# A nanobody on the surface of a thioesterase

The surface this nanobody covered combined a helical face of acidic and hydrophobic side chains, a neighbouring strand, and a loop near the end of the target's chain. The target was a thioesterase from a Desulfobacteraceae bacterium. Structures and outcomes alike were computed rather than measured, so every judgement of binding is a prediction.

Target sequence: MLKEMSAKEPFTRLLDIKTLEVKAGYARVQAKIVKDMLNIHSITHGGALFGLVDEAFELASNSHGRVALALNMNITFFASTGEGDVLTAEAKEVFRSNRTATYQIDVTKGEENLIAKCQALVYRKRQPLPGLEEGDKT

Starting nanobody: QVQLVESGGGLVQAGDSLRLSCAASGRTDSVLVMGWFRQAPGKERERVASILLVDDKTDYADSVKGRFTISRDNAKRTLYLQMNTLKPEDTAVYYCAAYRVRYGMYWGQGTQVTVSS

This is the structural model for those sequences.
């Protein structure tokens, strides 16, 4: 019968990211920072911030129904956060061509407190997402 | 994790209609694609219909175009498959599926549809 793909879910459970909105070329996601996301200095681990950014980015870049593969992601951290903080990542498509697209992802606490920025580039495959019909390639 | 539970299958006669439902729970807010697949005895699982959740763009296998309609109710987190003009060759276990980027496909347990002539 159907096999649960549970081996691919442990990272998602750790971050507990909620999706607030997904549109063509856009996504907004949110997570609350918990104790397990902190580094040894008791501030939010950069890896947790990057995980939040990556979720928004992957939803936005794949929102057009085609497989999009990350080529480059550059993140800058502007402020620290800690346990109990609610962080929002917002991914916006800056430019899209047939083969590439670029995204800007901002992480905020509240509405205007900028925590991090990421610029990202994808390679856009002709291949549709799993579950969508792929016609004859010839 | 995403949990999918199908319902609405059964035994019907050729020409009848059935409506399948799929209740989705868990991390459904990050699902980009949902769809229906089916597997007949001795055959591989095949896609029946799919929907891209961003814009509700639908796609159908040629064998069901014009007879089956996929739809959803966002408020109830439910996916539907309306199956009209059923034929014996539509006999299969029907599976609801959901796709999350990076995590792959999640599958329901399936519901049996049997179409007698």
């Amino acid at each position: 019968m159907l096999k649960e793909m549970s081996a691919k879910e442990p990272f998602t459970r750790l971050l507990d990211i909620k999706t607030l909105e997904v549109k063509a070329g856009y996504a907004r996601v949110q997570a609350k920072i918990v104790k397990d996301m902190l580094n040894i200095h008791s501030i939010t681990h950069g890896g947790a911030l990057f995980g939040l950014v990556d979720e928004a980015f992957e939803l936005a870049s794949n929102s057009h129904g085609r497989v999009a593969l990350a080529l480059n992601m550059n993140i800058t951290f502007f402020a620290s956060t800690g346990e109990g903080d609610v962080l929002t990542a917002e991914a916006k498509e800056v430019f899209r061509s047939n083969r590439t697209a670029t995204y800007q992802i901002d992480v905020t606490k509240g509405e205007e407190n900028l925590i991090a920025k990421c610029q990202a580039l994808v390679y856009r495959k002709r291949q549709p997402l799993p579950g969508l019909e792929e016609g004859d390639k010839t | 994790q995403v949990q999918l539970v199908e319902s609405g299958g059964g035994l019907v006669q050729a020409g009848d209609s059935l409506r399948l439902s799929c209740a989705a729970s868990g991390r459904t807010d990050s699902v980009l694609v949902m769809g229906w697949f089916r597997q007949a005895p001795g055959k591989e699982r095949e896609r029946v219909a799919s929907i891209l959740l961003v814009d509700d763009k639908t796609d159908y296998a040629d064998s069901v175009k014009g007879r089956f309609t996929i739809s959803r109710d966002n408020a109830k987190r439910t996916l539907y498959l309306q199956m009209n003009t059923l034929k014996p060759e539509d006999t299969a276990v029907y599976y609801c599926a959901a796709y999350r980027v990076r995590y792959g496909m999640y599958w329901g347990q399936g519901t049996q549809v049997t179409v007698s002539s």

Numbering is sequential along each chain and follows no antibody scheme. At the outset, the binder's CDR1 lay across target T19 and L59, CDR2 reached K23 and S63, and CDR3 faced D54 and E58. All three loops also met the target's L129–L132 stretch. Each trial altered the working design, the best found up to that point.

## Trial 1: R100H

Against the starting design, the R100H variant lost heavily on predicted affinity. R100, in CDR3, had made no steady target contact, yet with histidine there the binder could not be placed confidently. The contacts did not explain this, though arginine may have supported the loop's shape.

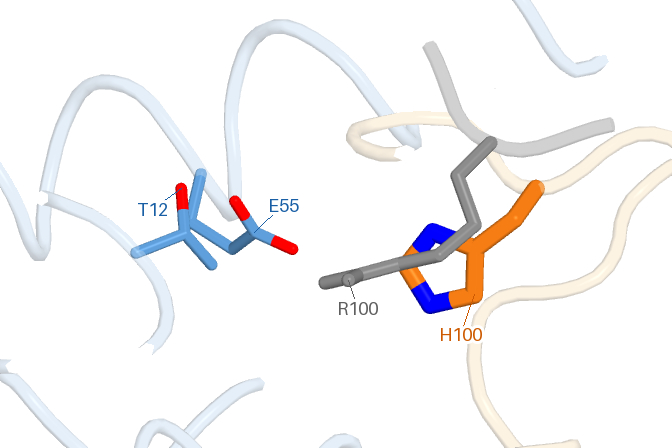
R100H near target T12 and E55, with the old side chain gray, the new one orange and target residues blue. These views use one predicted model apiece and draw its polar contacts as dashes; the text follows the consensus of the predictions, so the two can differ.

## Trial 2: S30R

S30R weakened predicted binding. The small CDR1 serine had rested against target L59, and the arginine variant had no reliable pose. A long, charged side chain probably fitted poorly beside that leucine.

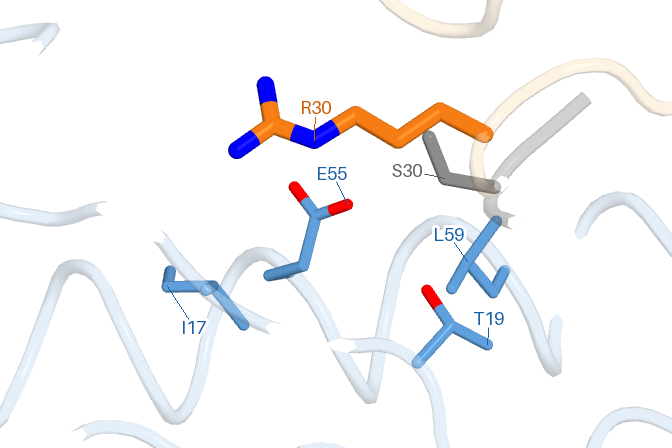
S30R with target I17, T19, E55 and L59.

## Trial 3: S50D and Y106F

With S50D and Y106F, the binder's predicted affinity fell sharply. S50, in CDR2, had hydrogen-bonded to the backbone of target G131, while Y106, in CDR3, only grazed E4. No dependable pose remained. Aspartate cannot normally donate a hydrogen bond as serine does, which made it the likelier culprit, but the changes were not separated.

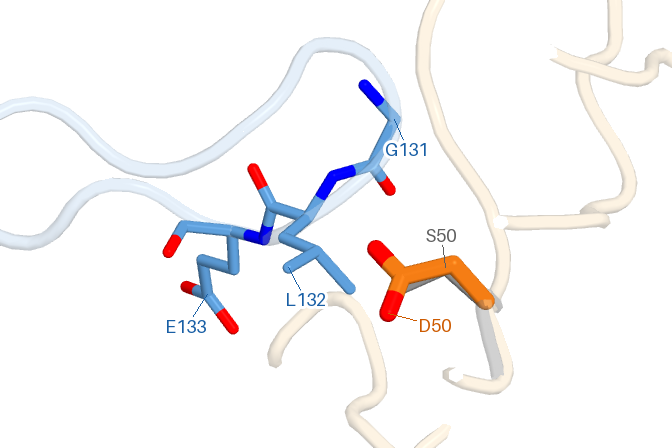
S50D, laid onto the earlier design's pose, with target G131, L132 and E133.

## Trial 4: S30F

S30F was predicted to come out far behind the working design. Phenylalanine might seem a natural partner for target L59, but the serine's contact gave way to an uncertain placement. Since arginine had also lost here, limited room was a plausible common cause.

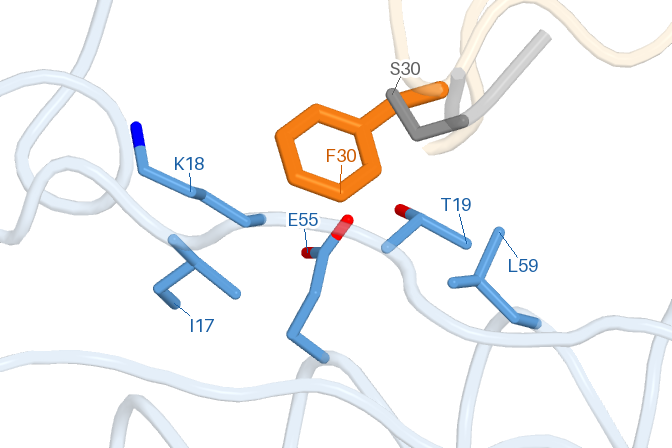
S30F with target I17, K18, T19, E55 and L59.

## Trial 5: L32V and Y103G

The variant carrying L32V and Y103G lost badly on computed affinity and had no trustworthy pose. In CDR1, L32 had bridged target L59, N62 and L129. In CDR3, Y103 had leaned on K8 and hydrogen-bonded to T12. Valine has a shorter reach, and glycine removes the side chain and loosens the backbone, so either could have contributed.

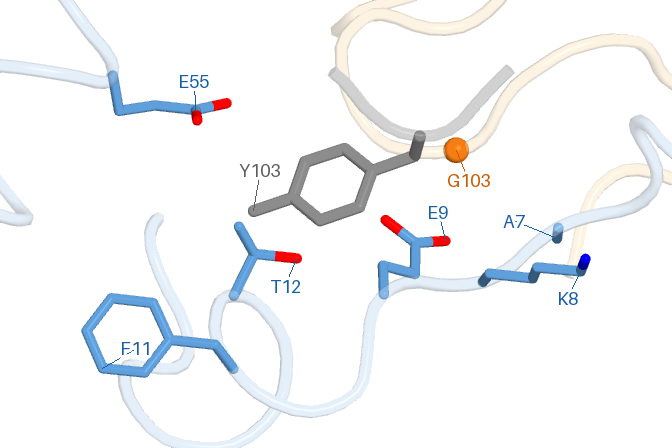
Y103G with target A7, K8, E9, F11, T12 and E55.

## Trial 6: V33E, V101L and Y103E

V33E, V101L and Y103E together greatly weakened predicted binding, leaving the pose unresolved. Binder V33 had nestled against target L129, G131 and L132, a poor setting for a carboxylate. V101 had touched E58, where leucine would need more room, and glutamate at 103 replaced the ring beside K8 and T12 with a charge near an acidic surface. Blame could not be divided among them.

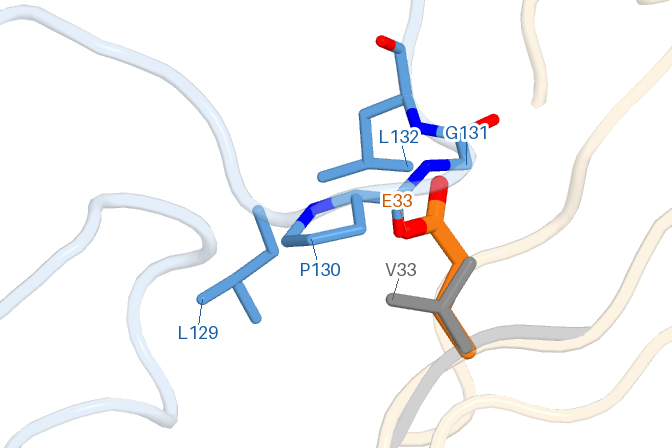
V33E, laid onto the earlier design's pose, with target L129, P130, G131 and L132.

## Trial 7: S30H and Y99A

When S30H and Y99A were introduced, modelled affinity dropped steeply and no convincing pose emerged. Histidine put another large side chain where serine had met target L59. Alanine removed the CDR3 ring that had covered L129 and P130. Both were plausible liabilities, and the starting design still stood.

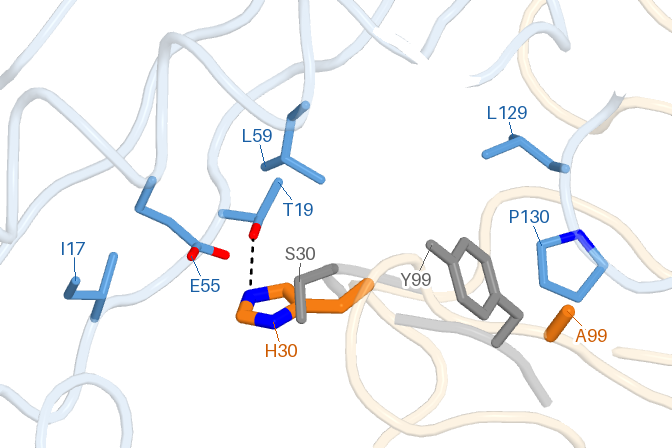
S30H and Y99A with target I17, T19, E55, L59, L129 and P130.

## Trial 8: R27Y and K57R

R27Y with K57R came out far ahead in the prediction and became the working design. In CDR1, R27 had formed a salt bridge with target D16 and a hydrogen bond to the I17 backbone, whereas tyrosine merely brushed D16. Binder D29 also lost its hydrogen bond to the T19 backbone.

In CDR2, K57 had held no steady contact, but arginine hydrogen-bonded to the backbone of target H64. Its longer reach and extra donors may have helped, although neither change was tried alone. The starting CDR1 polar contacts were evidently dispensable in this combination.

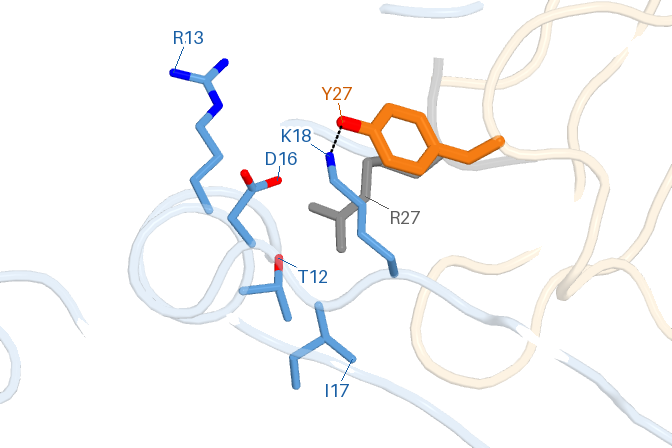
R27Y with target T12, R13, D16, I17 and K18.

## Trial 9: D59G

The D59G variant won on predicted affinity and was carried forward. In the working design, this CDR2 aspartate had packed against target E134 and hydrogen-bonded to its backbone, at the cost of bringing like charges together. Glycine only skimmed D136, so relief of repulsion probably outweighed the lost bond. Elsewhere, binder F37 gained contact with target L2, and binder M105 met target M5 through packing and a backbone-to-backbone hydrogen bond.

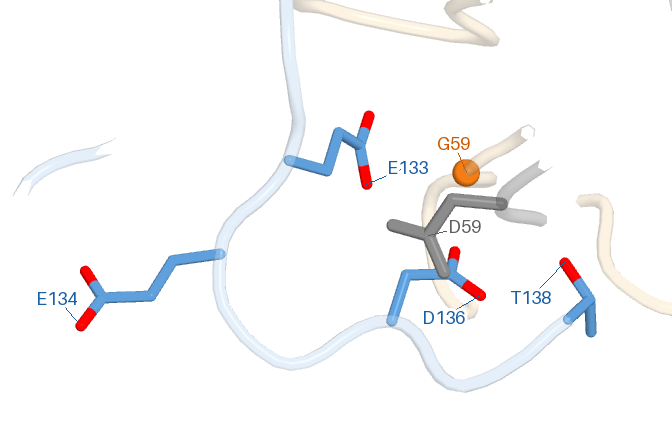
D59G with target E133, E134, D136 and T138.

## Trial 10: V54P, Y103F and Y106S

V54P, Y103F and Y106S strengthened predicted binding, and all three were kept. In CDR2, proline retained valine's contacts with target K23 and S63 but let go of A24. Y103 had by now been touching T12 and hydrogen-bonding to E55, and Y106 had rested on A7. Neither replacement made steady contact.

Binder F37 also left target L2, V101 left L59, and M105 lost its backbone bond to M5. The contacts therefore did not account for the gain. Proline may have stiffened CDR2 in a useful shape, but this trial could not assign credit.

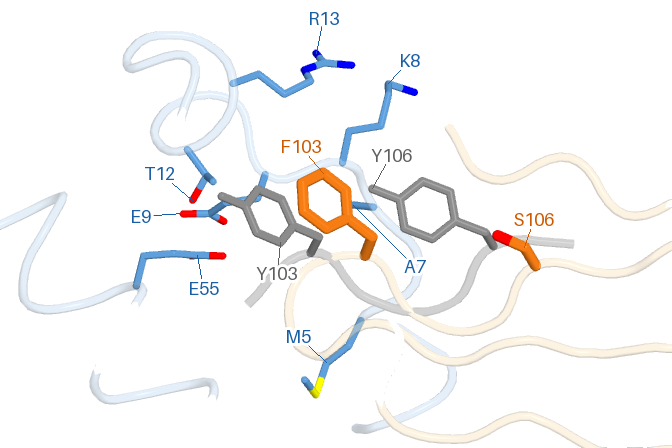
Y103F and Y106S with target M5, A7, K8, E9, T12, R13 and E55.

## Trial 11: L32G and S50I

With L32G and S50I, computed affinity plunged and the binder had no reliable placement. Glycine removed the side chain spanning target L59, N62 and L129, while isoleucine added bulk and lacked a hydroxyl for the G131 backbone. This echoed the earlier losses involving these binder positions, though again neither change was isolated.

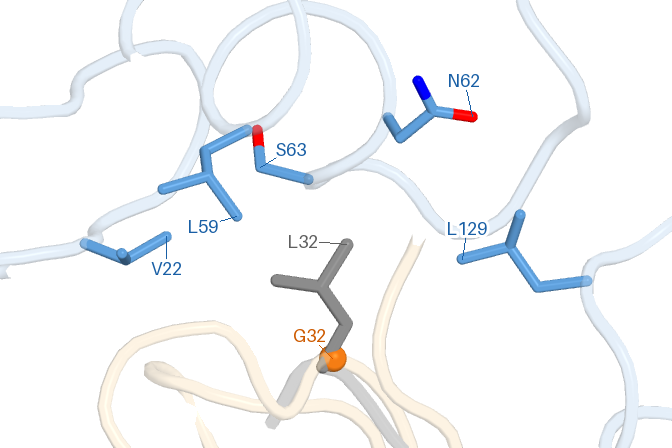
L32G, laid onto the earlier design's pose, with target V22, L59, N62, S63 and L129.

## Trial 12: P54V and V101A

P54V with V101A was predicted to finish far behind the working design. The restored valine kept target K23 and S63 and regained A24. Alanine at 101 still touched E58 but no longer reached N62, suggesting a less well-filled interface. Binder R57, which in the working design lay along target K137 and T138, lost its packing on T138.

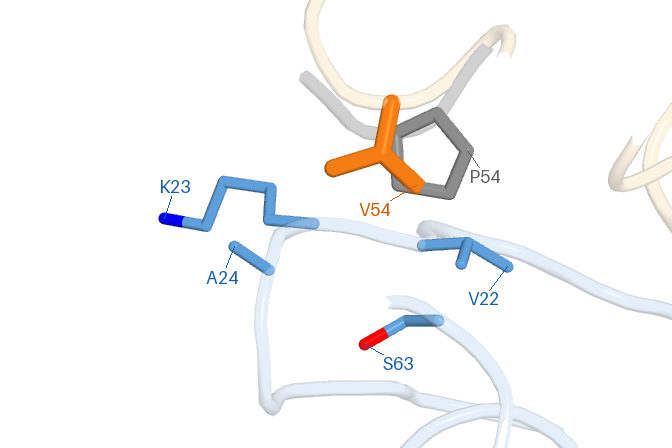
P54V with target V22, K23, A24 and S63.

## Trial 13: P54V, Y99T and M105T

The variant with P54V, Y99T and M105T lost by a wide margin on predicted affinity. V54 added target V22 to K23 and S63. Threonine at 99 touched P130 and hydrogen-bonded to its backbone but gave up L129, while threonine at 105 left P130 and only grazed E4. The pose shifted, and binder R57 again lost T138. Small polar residues seemed poor substitutes for broad hydrophobic cover of this loop.

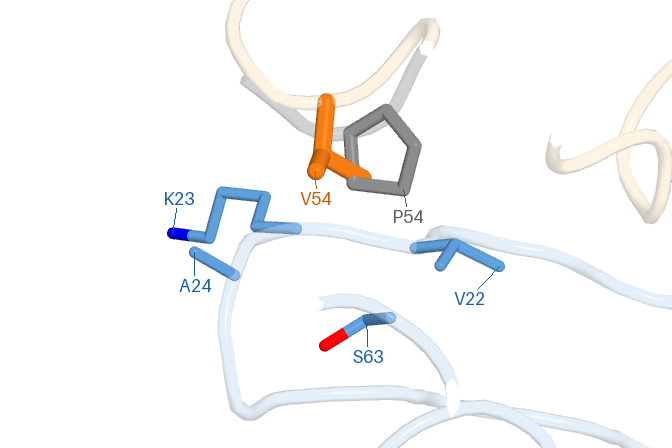
P54V with target V22, K23, A24 and S63.

## Trial 14: P54V

P54V alone weakened predicted binding. Valine touched target V22 as well as K23 and S63, and binder L32 gained S63, but R57 once more lost T138. This isolated proline's benefit, perhaps in holding CDR2 so that R57 could lie along the target's tail. The loss was smaller than in trials 12 and 13, suggesting that their CDR3 changes had done additional harm.

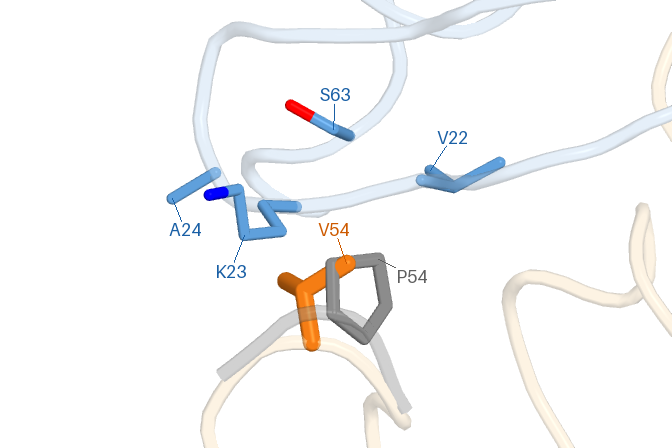
P54V with target V22, K23, A24 and S63.

## Trial 15: R57Q and R102N

With R57Q and R102N, predicted affinity fell a long way and the pose became uncertain. Binder R57 had packed along target K137 and T138 and hydrogen-bonded to the K137 backbone. R102, in CDR3, had hydrogen-bonded to T12 and formed salt bridges with D54, E55 and E58. A short, neutral asparagine could hardly replace that network, though glutamine may have shared the blame.

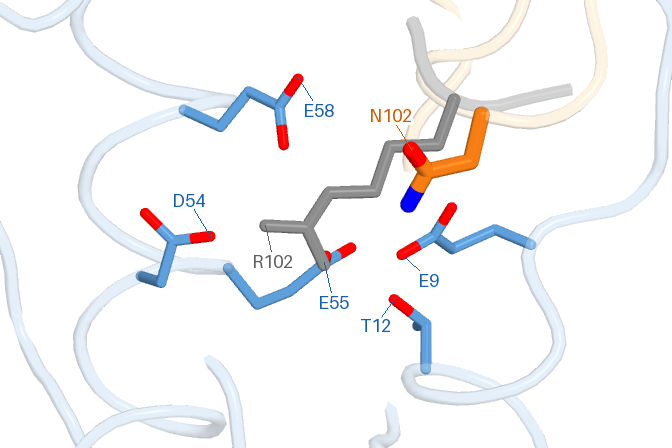
R102N, laid onto the earlier design's pose, with target E9, T12, D54, E55 and E58.

## What this target wants from a binder

The best design came from trial 10 and carried R27Y, V54P, K57R, D59G, Y103F and Y106S. It ranked far above the start in predicted binding, with a confidently modelled interface.

Final nanobody: QVQLVESGGGLVQAGDSLRLSCAASGYTDSVLVMGWFRQAPGKERERVASILLPDDRTGYADSVKGRFTISRDNAKRTLYLQMNTLKPEDTAVYYCAAYRVRFGMSWGQGTQVTVSS

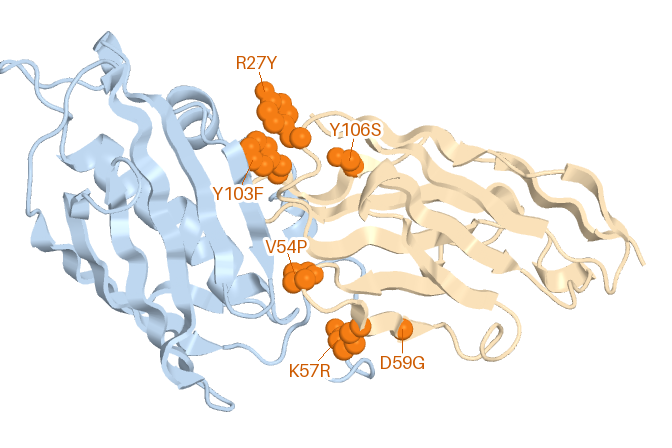
The whole final complex, with the target pale blue, the binder pale orange and the side chains that differ from the start as orange spheres.

The predictions favored positive charge facing the target's acidic patches: binder R102 against D54, E55 and E58, and framework R47, which was never varied, against E133 and D136. They also favored hydrophobic cover of target L129–L132 by binder L32, V33, L52, Y99 and M105, with V101 filling the space beside E58 and N62. Binder S50 and R57 supplied hydrogen bonds to the target backbone. Most of these preferences rested on contacts and combined changes.

Single changes gave the clearest guidance, favoring a small serine at binder position 30, proline over valine at 54, glycine over aspartate at 59, and arginine over histidine at 100. The predictions argued against bulk beside target L59, acidic side chains near L129–E134, and trimming the hydrophobic residues that covered that loop. Extra contacts alone were no guarantee of better predicted binding.